# Nanobody design against a DUF6916 domain-containing protein

The target is a DUF6916 domain-containing protein from Gammaproteobacteria: MDSYNFRNLTSIIGEKITVTDKQGNQVQLTLSSVTKNKIDGEQWEAFTASYIGSDGFHIPQGTYSFKHELFGEKQLFLVPNSQTSYETVVTRERANLAEA

The starting binder is a nanobody, numbered sequentially along its chain: QVQLQESGGGLVQAGGSLRLSCAASGRNFRELFIGWFRQAPGKEREFVAAVYLGSDFKYNADSVKGRFTISRDNAKNTVSLQMNSLKPEDTAVYYCAAGRGLRRLLRRAAYWGQGTQVTVSS

A model of the two together, with the target as the first chain:
């Protein structure tokens, strides 16, 4: 079960997530919203997470380590939408769960 | 620190409406979830609705969905709760509360107002 999921992310909207690049540089982003994508359903888990940074830095498009106590560490492709806003998209086939 | 002050409570007949307001002051309040809880006599305090000041993300309890609307005004640093179609069971003291994130607001809100009484007569 992947802990970087719609329910867990919704519960931590407004919290800071640590984003680390390959050189070990770290910044914090604030999770600002999570939205289910149109393909989300019984077979697919699909959502977009939006993040807000600060004027003090800008993160170029790429893959980074995202860390938070609730989901641990996840490598995610980050796309900037503006100087201070970013998004990640998850699309994955749902696993068979014993109890959800 | 953050300070919260509620206003707008009062007496209203069933079927009526009230608008509650929560004025926020302090540092970094734009990073907060701000929302409303209520407590009726003899009952546990319950969550009503919340909004994230950073993105306008909104979250409502099922019990008030469709009747209550939460909104923010970041220019005035206020959060409002529009309460429509009021019922006697909505009678409670309504509290404004704030936390850094939805789960912290719901579990252990860091900041609380003093409350405003809403009474809905049958």
């Amino acid at each position: 079960m992947d802990s970087y999921n719609f329910r867990n992310l919704t519960s931590i909207i407004g919290e800071k997530i640590t984003v680390t690049d390959k050189q070990g540089n770290q910044v914090q982003l604030t999770l600002s919203s999570v939205t289910k994508n149109k393909i989300d359903g019984e077979q697919w888990e699909a959502f977009t997470a939006s993040y807000i940074g600060s004027d003090g830095f800008h993160i170029p498009q790429g893959t980074y380590s995202f860390k938070h106590e609730l989901f641990g560490e996840k490598q995610l492709f980050l796309v900037p939408n503006s100087q201070t806003s970013y998004e990640t998209v998850v699309t994955r086939e749902r696993a068979n769960l014993a109890e959800a | 620190q953050v300070q919260l002050q509620e206003s707008g409570g009062g007496l209203v007949q069933a079927g009526g409406s009230l608008r509650l307001s929560c004025a926020a002051s302090g540092r970094n309040f734009r990073e907060l979830f701000i929302g409303w809880f209520r407590q009726a006599p003899g009952k546990e305090r319950e969550f009503v609705a919340a909004v994230y000041l950073g993105s306008d993300f909104k979250y409502n309890a099922d019990s008030v969905k469709g009747r209550f609307t939460i909104s923010r005004d970041n220019a005035k640093n206020t959060v409002s709760l529009q309460m429509n179609s009021l019922k006697p069971e909505d009678t409670a003291v309504y509290y404004c509360a704030a936390g850094r994130g939805l789960r912290r607001l719901l579990r252990r809100a860091a900041y609380w107002g003093q409350g405003t009484q809403v009474t809905v007569s049958s």

All structures and effects on binding here are a computational model's estimates, not measurements.

## CDR2 and CDR3 around the target's Ile13

Within the binder, Y52H+F57Y+R100K sharply decreases predicted affinity for the target. In the starting design, Tyr52 of CDR2 rests against the target's Ile13, Gly14 and Ser32, and its neighbor Phe57 against Ile13 and Ser33. Arg100 of CDR3 only grazes the target's Gly14 and Glu15. The mutant cannot be placed reliably on the target. Making both rings beside a hydrophobic isoleucine more polar may be the cause, and the starting design remains the running best.

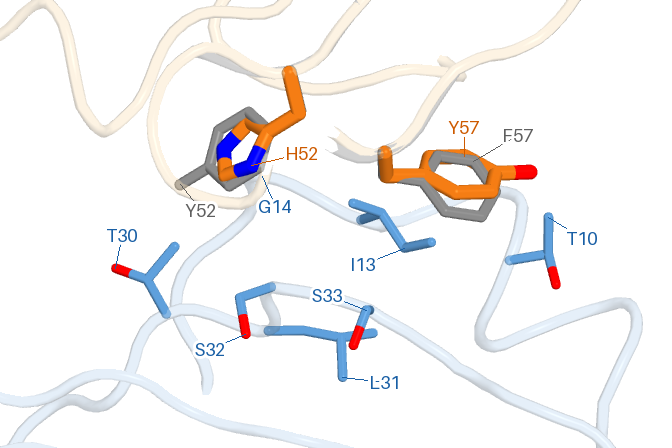
Y52H and F57Y, overlaid on the earlier pose near the target's Ile13, Gly14, Ser32 and Ser33, with old side chains gray, new ones orange and target residues blue. These views use one predicted model apiece and draw its polar contacts as dashes; the text counts only contacts that most of the models share.

Y52I+R103T renders the binder far less sticky in the model, which finds no dependable pose. Arg103 of CDR3 lies along the target's Ser11, Ile12 and Glu15, hydrogen-bonds backbone to backbone with Ser11, and forms salt bridges with Glu15 and Glu69. Threonine has neither the reach nor the charge for those bridges, while isoleucine lacks the flat face of Tyr52. Either loss could be responsible.

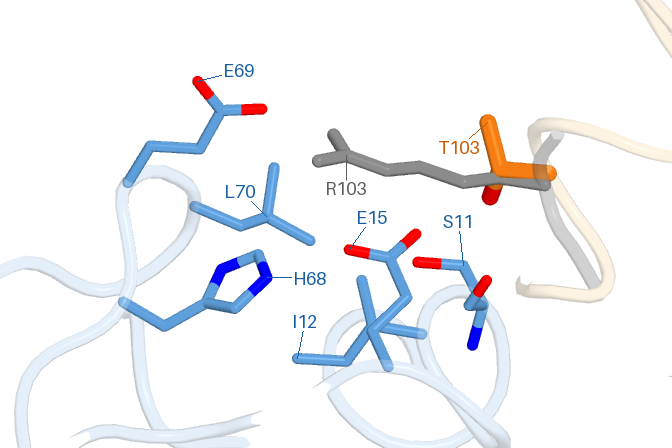
R103T, overlaid on the earlier pose near the target's Ser11, Ile12, Glu15 and Glu69.

With G54R+F57Y+L102H, the binder is expected to bind much less avidly, and its placement becomes uncertain. Gly54 of CDR2 only brushes the target's Ile52. Leu102 of CDR3 is more involved, nestling against the target's Thr10 and Ser11 and sharing a backbone hydrogen bond with Ile13. A polar histidine ring may fit poorly there, though the arginine or the added hydroxyl at position 57 could also contribute.

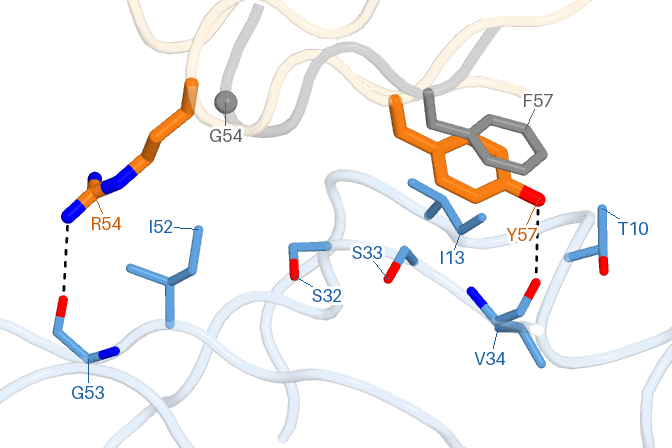
G54R and F57Y near the target's Ile13, Ser32, Ser33 and Ile52.

N28T+Y52L greatly lowers predicted affinity and leaves the pose unresolved. Asn28 of CDR1 has no consistent contact with the target, so suspicion falls mainly on the loss of Tyr52. Leucine is hydrophobic, but it probably cannot span the target's Ile13, Gly14 and Ser32 as the ring does.

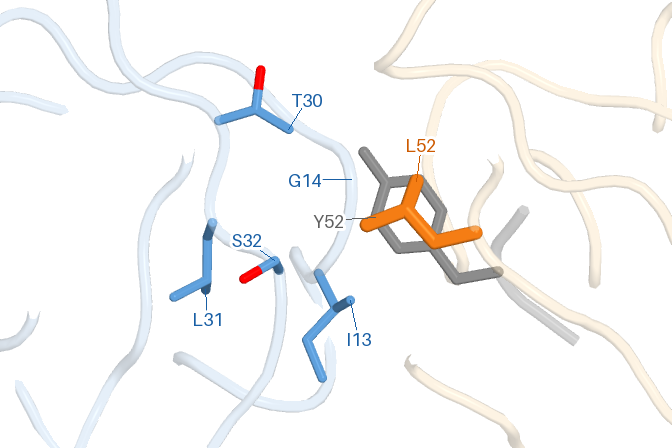
Y52L near the target's Ile13, Gly14 and Ser32.

G101I alone makes the modelled binder far less sticky, with no trustworthy pose. Gly101 of CDR3 only skims the target's Ile13, Gly14 and Glu15, yet it directly precedes the residues that hydrogen-bond to the target's backbone. A branched side chain may crowd this close approach or forbid a loop shape that glycine allows. None of the mutations so far is kept.

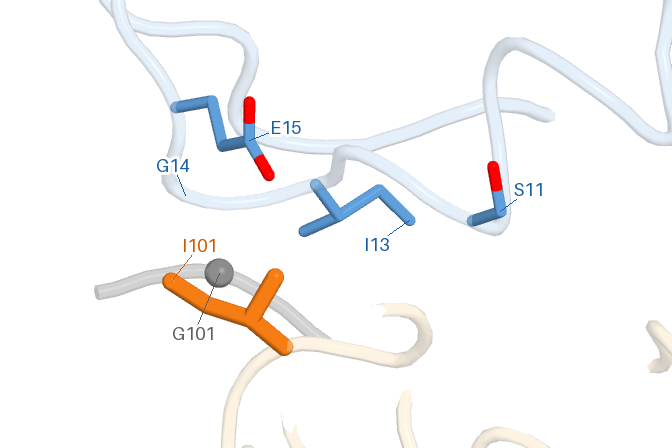
G101I near the target's Ile13, Gly14 and Glu15.

## CDR1 and the neighboring loops

With F33L, the binder is predicted to bind more avidly. Phe33 of CDR1 presses against the target's Ile13, whereas the smaller Leu33 touches Ile13 and Gly14 only lightly. The contacts do not explain the gain, although leucine may leave the surrounding side chains more room to settle. This mutant becomes the running best.

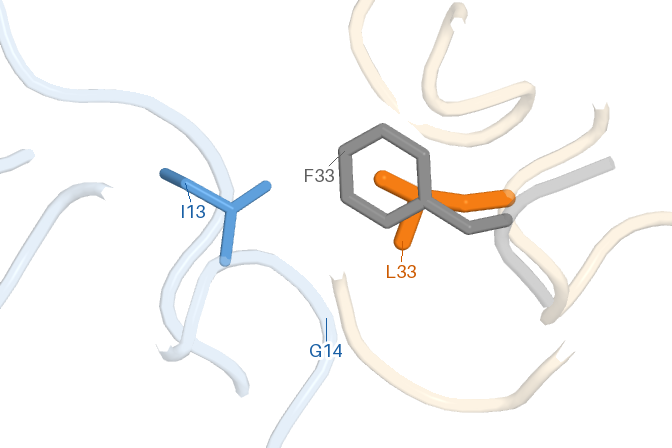
F33L near the target's Ile13 and Gly14.

Added to that design, Y52K+G101T strongly decreases computed affinity, and the model cannot settle on a pose. Lysine brings a flexible, charged chain to the binder position whose ring covered the target's Ile13, Gly14 and Ser32. Threonine at position 101 branches close to the backbone, as isoleucine did, and may pose the same problem. The pair is discarded.

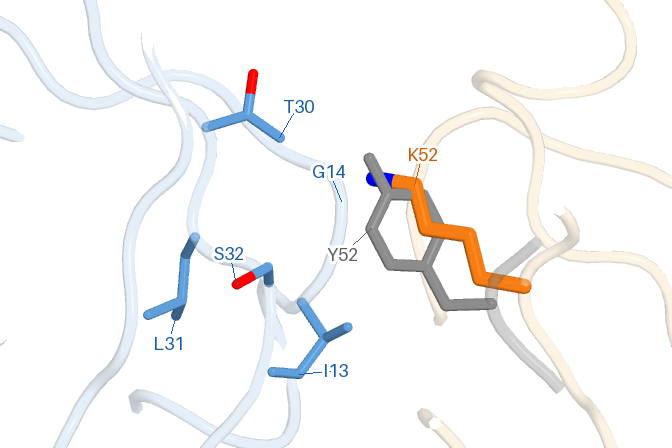
Y52K, overlaid on the earlier pose near the target's Ile13, Gly14 and Ser32.

Y59S+R104Y leaves the binder much less sticky by prediction, again without a reliable placement. In the running best, Tyr59 of CDR2 leans on the target's Thr10. Arg104 of CDR3, salt-bridged to the target's Glu15 in the starting design, now only brushes it. Serine is probably too short to reach Thr10, and tyrosine removes a positive charge near Glu15, but the two effects cannot be separated.

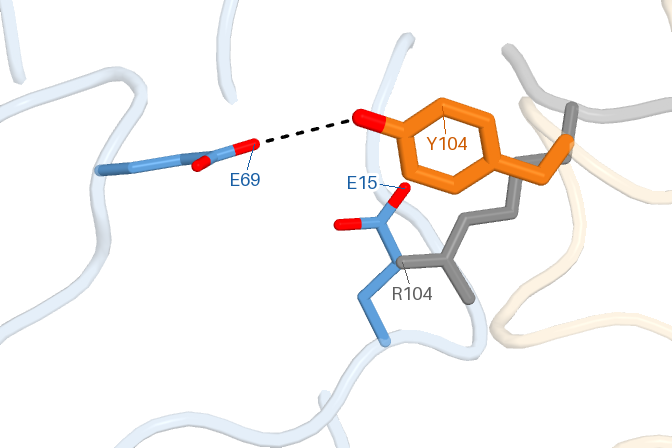
R104Y near the target's Glu15 and Glu69.

With S55T+L102V, the binder is expected to bind far less avidly and has no well-defined pose. Ser55 of CDR2 sits against the target's Ser32 and hydrogen-bonds to its backbone. Threonine keeps the hydroxyl but adds a methyl that may disturb this fit. Valine shortens the Leu102 side chain that reaches the target's Thr10 and Ser11. Even conservative mutations can be costly at close contacts.

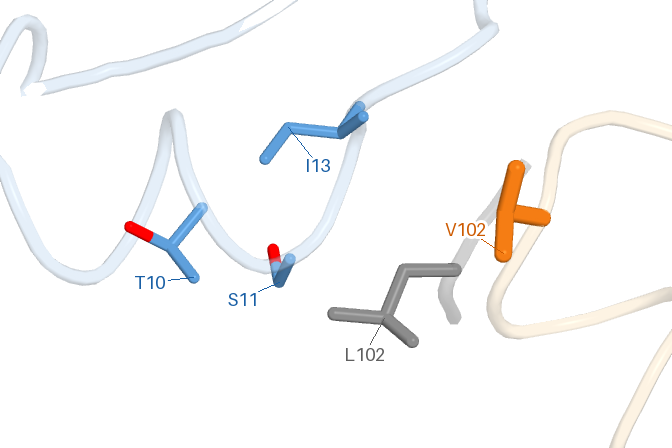
L102V near the target's Thr10, Ser11 and Ile13.

F57Q+R103T causes a large drop in predicted affinity, and the binder's position is again uncertain. Glutamine replaces a hydrophobic ring beside the target's Ile13 and Ser33 with a polar amide, while threonine cannot make salt bridges with Glu15 and Glu69. R103T has now fared badly with different partners, which suggests, without proving, that the arginine matters. The F33L design remains the running best.

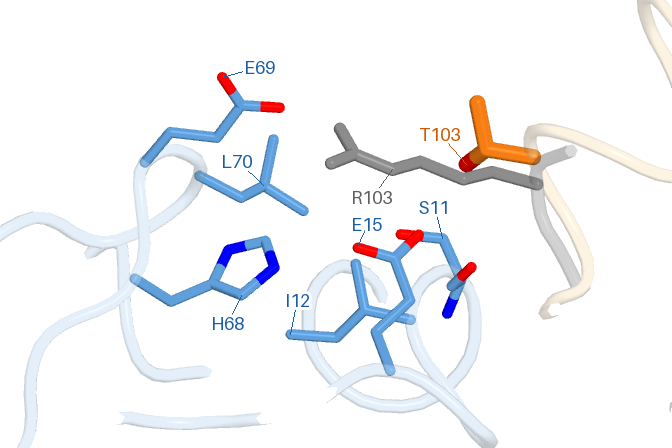
R103T, overlaid on the earlier pose beside the target's Ser11, Ile12, Glu15 and Glu69.

## The rim of the interface

G54K+R108N renders the binder stickier in the model. Lys54 merely brushes the target's Ile52, as glycine did, and position 108 in CDR3 has no lasting target contact before or after. Elsewhere, the binder's Phe57 loses the target's Ser33, and its Tyr59 loses Thr10. These contacts offer no explanation for the gain, but position 54 evidently can hold a long, positive side chain. Both mutations join the running best.

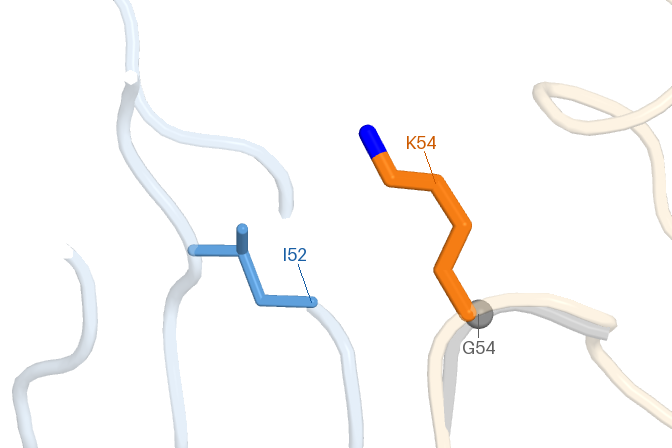
G54K near the target's Ile52.

With L32Y+R100Y+A110K, the binder is predicted to bind more avidly still. Where Arg100 only grazed the target's Gly14 and Glu15, Tyr100 lies against Glu15 and hydrogen-bonds to the backbone of Lys16. The binder's Arg104 also regains its salt bridge with Glu15. A rigid ring tipped with a hydroxyl seems well suited to this exposed strand. Binder positions 32 and 110 make no steady contact either way, so Tyr100 is the likeliest contributor, though it is not tested alone. All three mutations are carried forward.

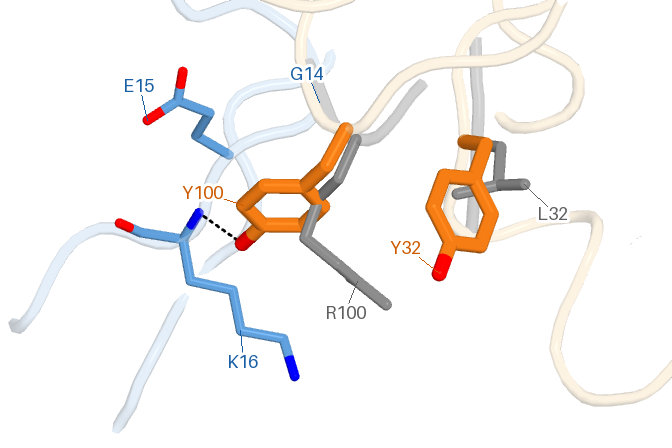
R100Y and L32Y, with the target's Gly14, Glu15 and Lys16.

Within this binder, L33F+Y100R+K110A greatly decreases computed affinity. Each mutation restores a starting residue. Phe33 contacts the target's Ile13, as Leu33 now does, and position 110 stays out of contact. Arg100, however, loses the tyrosine's hold on the target's Glu15 and Lys16, and Arg104 loses its salt bridge. Renewed contacts of the binder's Phe57 with Ser33 and Arg103 with Glu15 apparently do not compensate. The result is consistent with a benefit from Leu33 and Tyr100, and the running best stands.

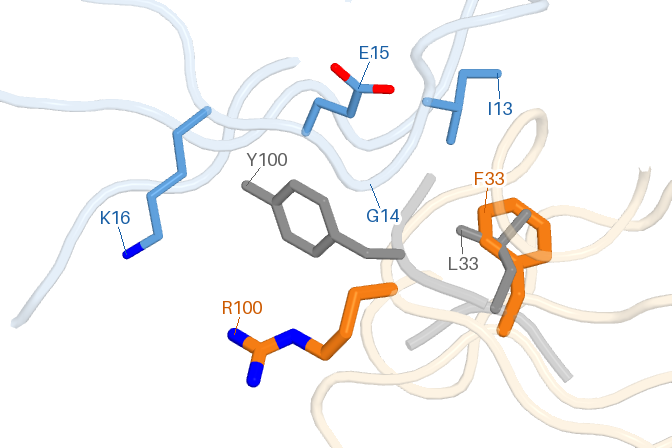
L33F and Y100R near the target's Ile13, Gly14, Glu15 and Lys16.

## The center of the interface

L33I+Y52F+Y100R makes the binder far less sticky in the prediction. Ile33 still meets the target's Ile13, and Phe52 covers the same target residues that Tyr52 does in the running best: Ile13, Gly14, Thr30 and Ser32. The visible loss is at binder position 100, where arginine only skims Glu15 and Lys16 and makes no hydrogen bond to the backbone. That again points to Tyr100, although the other mutations may carry costs of their own.

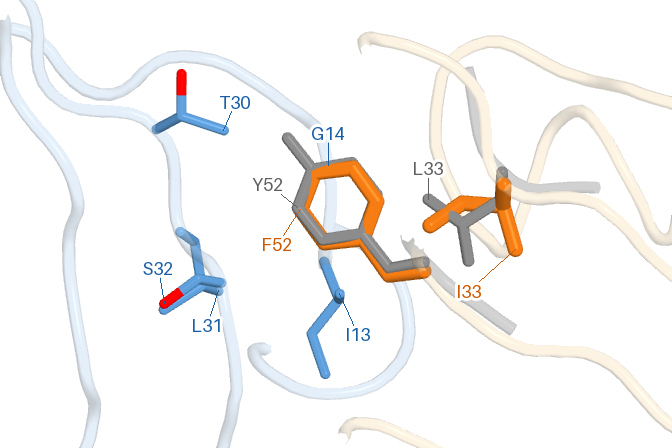
L33I and Y52F near the target's Ile13, Gly14, Thr30 and Ser32.

With L33I+F57Y+L102I, the binder is expected to bind much less avidly. Ile33 keeps its contact with the target's Ile13. Tyr57 also stays on Ile13 but trades Thr10 for Ser33. Ile102 retains only Ser11, losing both Thr10 and the backbone hydrogen bond with Ile13. Branching nearer the backbone may push CDR3 out of alignment, which would also fit the earlier result with valine.

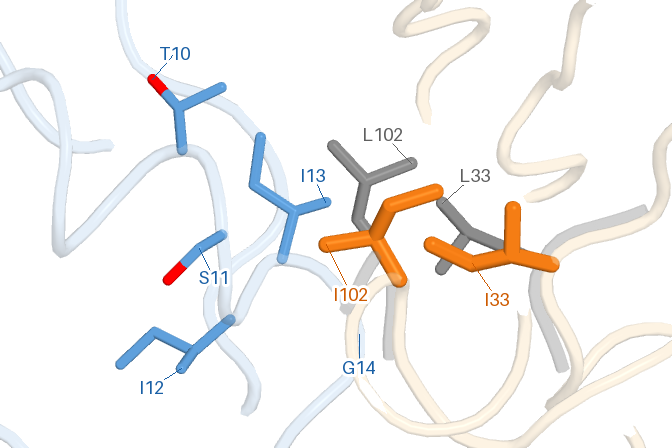
L33I and L102I near the target's Thr10, Ser11 and Ile13.

L102Y+R103Y sharply reduces predicted affinity, and no credible pose emerges. The mutations replace the binder residues that hydrogen-bond to the backbone of the target's Ile13 and Ser11. Bulky rings may prevent that close approach, and tyrosine cannot form salt bridges with Glu15 and Glu69. The running best is unchanged.

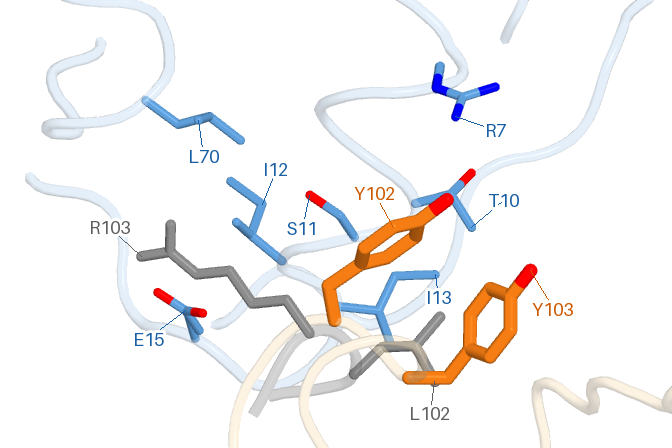
L102Y and R103Y, overlaid on the earlier pose near the target's Thr10, Ser11, Ile13 and Glu15.

## The interface as a whole

The best design carries L32Y+F33L+G54K+R100Y+R108N+A110K. It has a confidently modelled interface and is predicted to bind far better than the starting design.

Its sequence is: QVQLQESGGGLVQAGGSLRLSCAASGRNFREYLIGWFRQAPGKEREFVAAVYLKSDFKYNADSVKGRFTISRDNAKNTVSLQMNSLKPEDTAVYYCAAGYGLRRLLRNAKYWGQGTQVTVSS

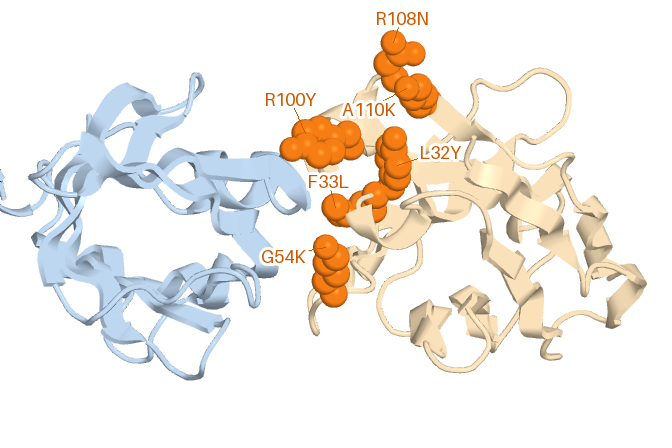
The final complex, with the target pale blue, the binder pale orange and the side chains that differ from the start as orange spheres.

The predictions favor a binder that surrounds the target's Ile13 with hydrophobic side chains: leucine at position 33, tyrosine at 52 and phenylalanine at 57. Beside them, the binder's small Ser55 hydrogen-bonds to the backbone of the target's Ser32.

In CDR3, they favor glycine at 101, followed by Leu102 and Arg103, whose backbones pair with the target's Ile13 and Ser11. The target's Glu15 and Glu69 call for long, positive side chains, supplied by Arg103 and, for Glu15, Arg104. At binder position 100, tyrosine appears preferable to arginine, lying along Glu15 and reaching the backbone of Lys16.

The modelled results argue against branched side chains at binder position 101, against replacing Leu102 or the rings at 52 and 57, and against removing the charges at 103 and 104. Most of this evidence comes from combined mutations, so only the benefit of F33L and the cost of G101I can be assigned to single residues.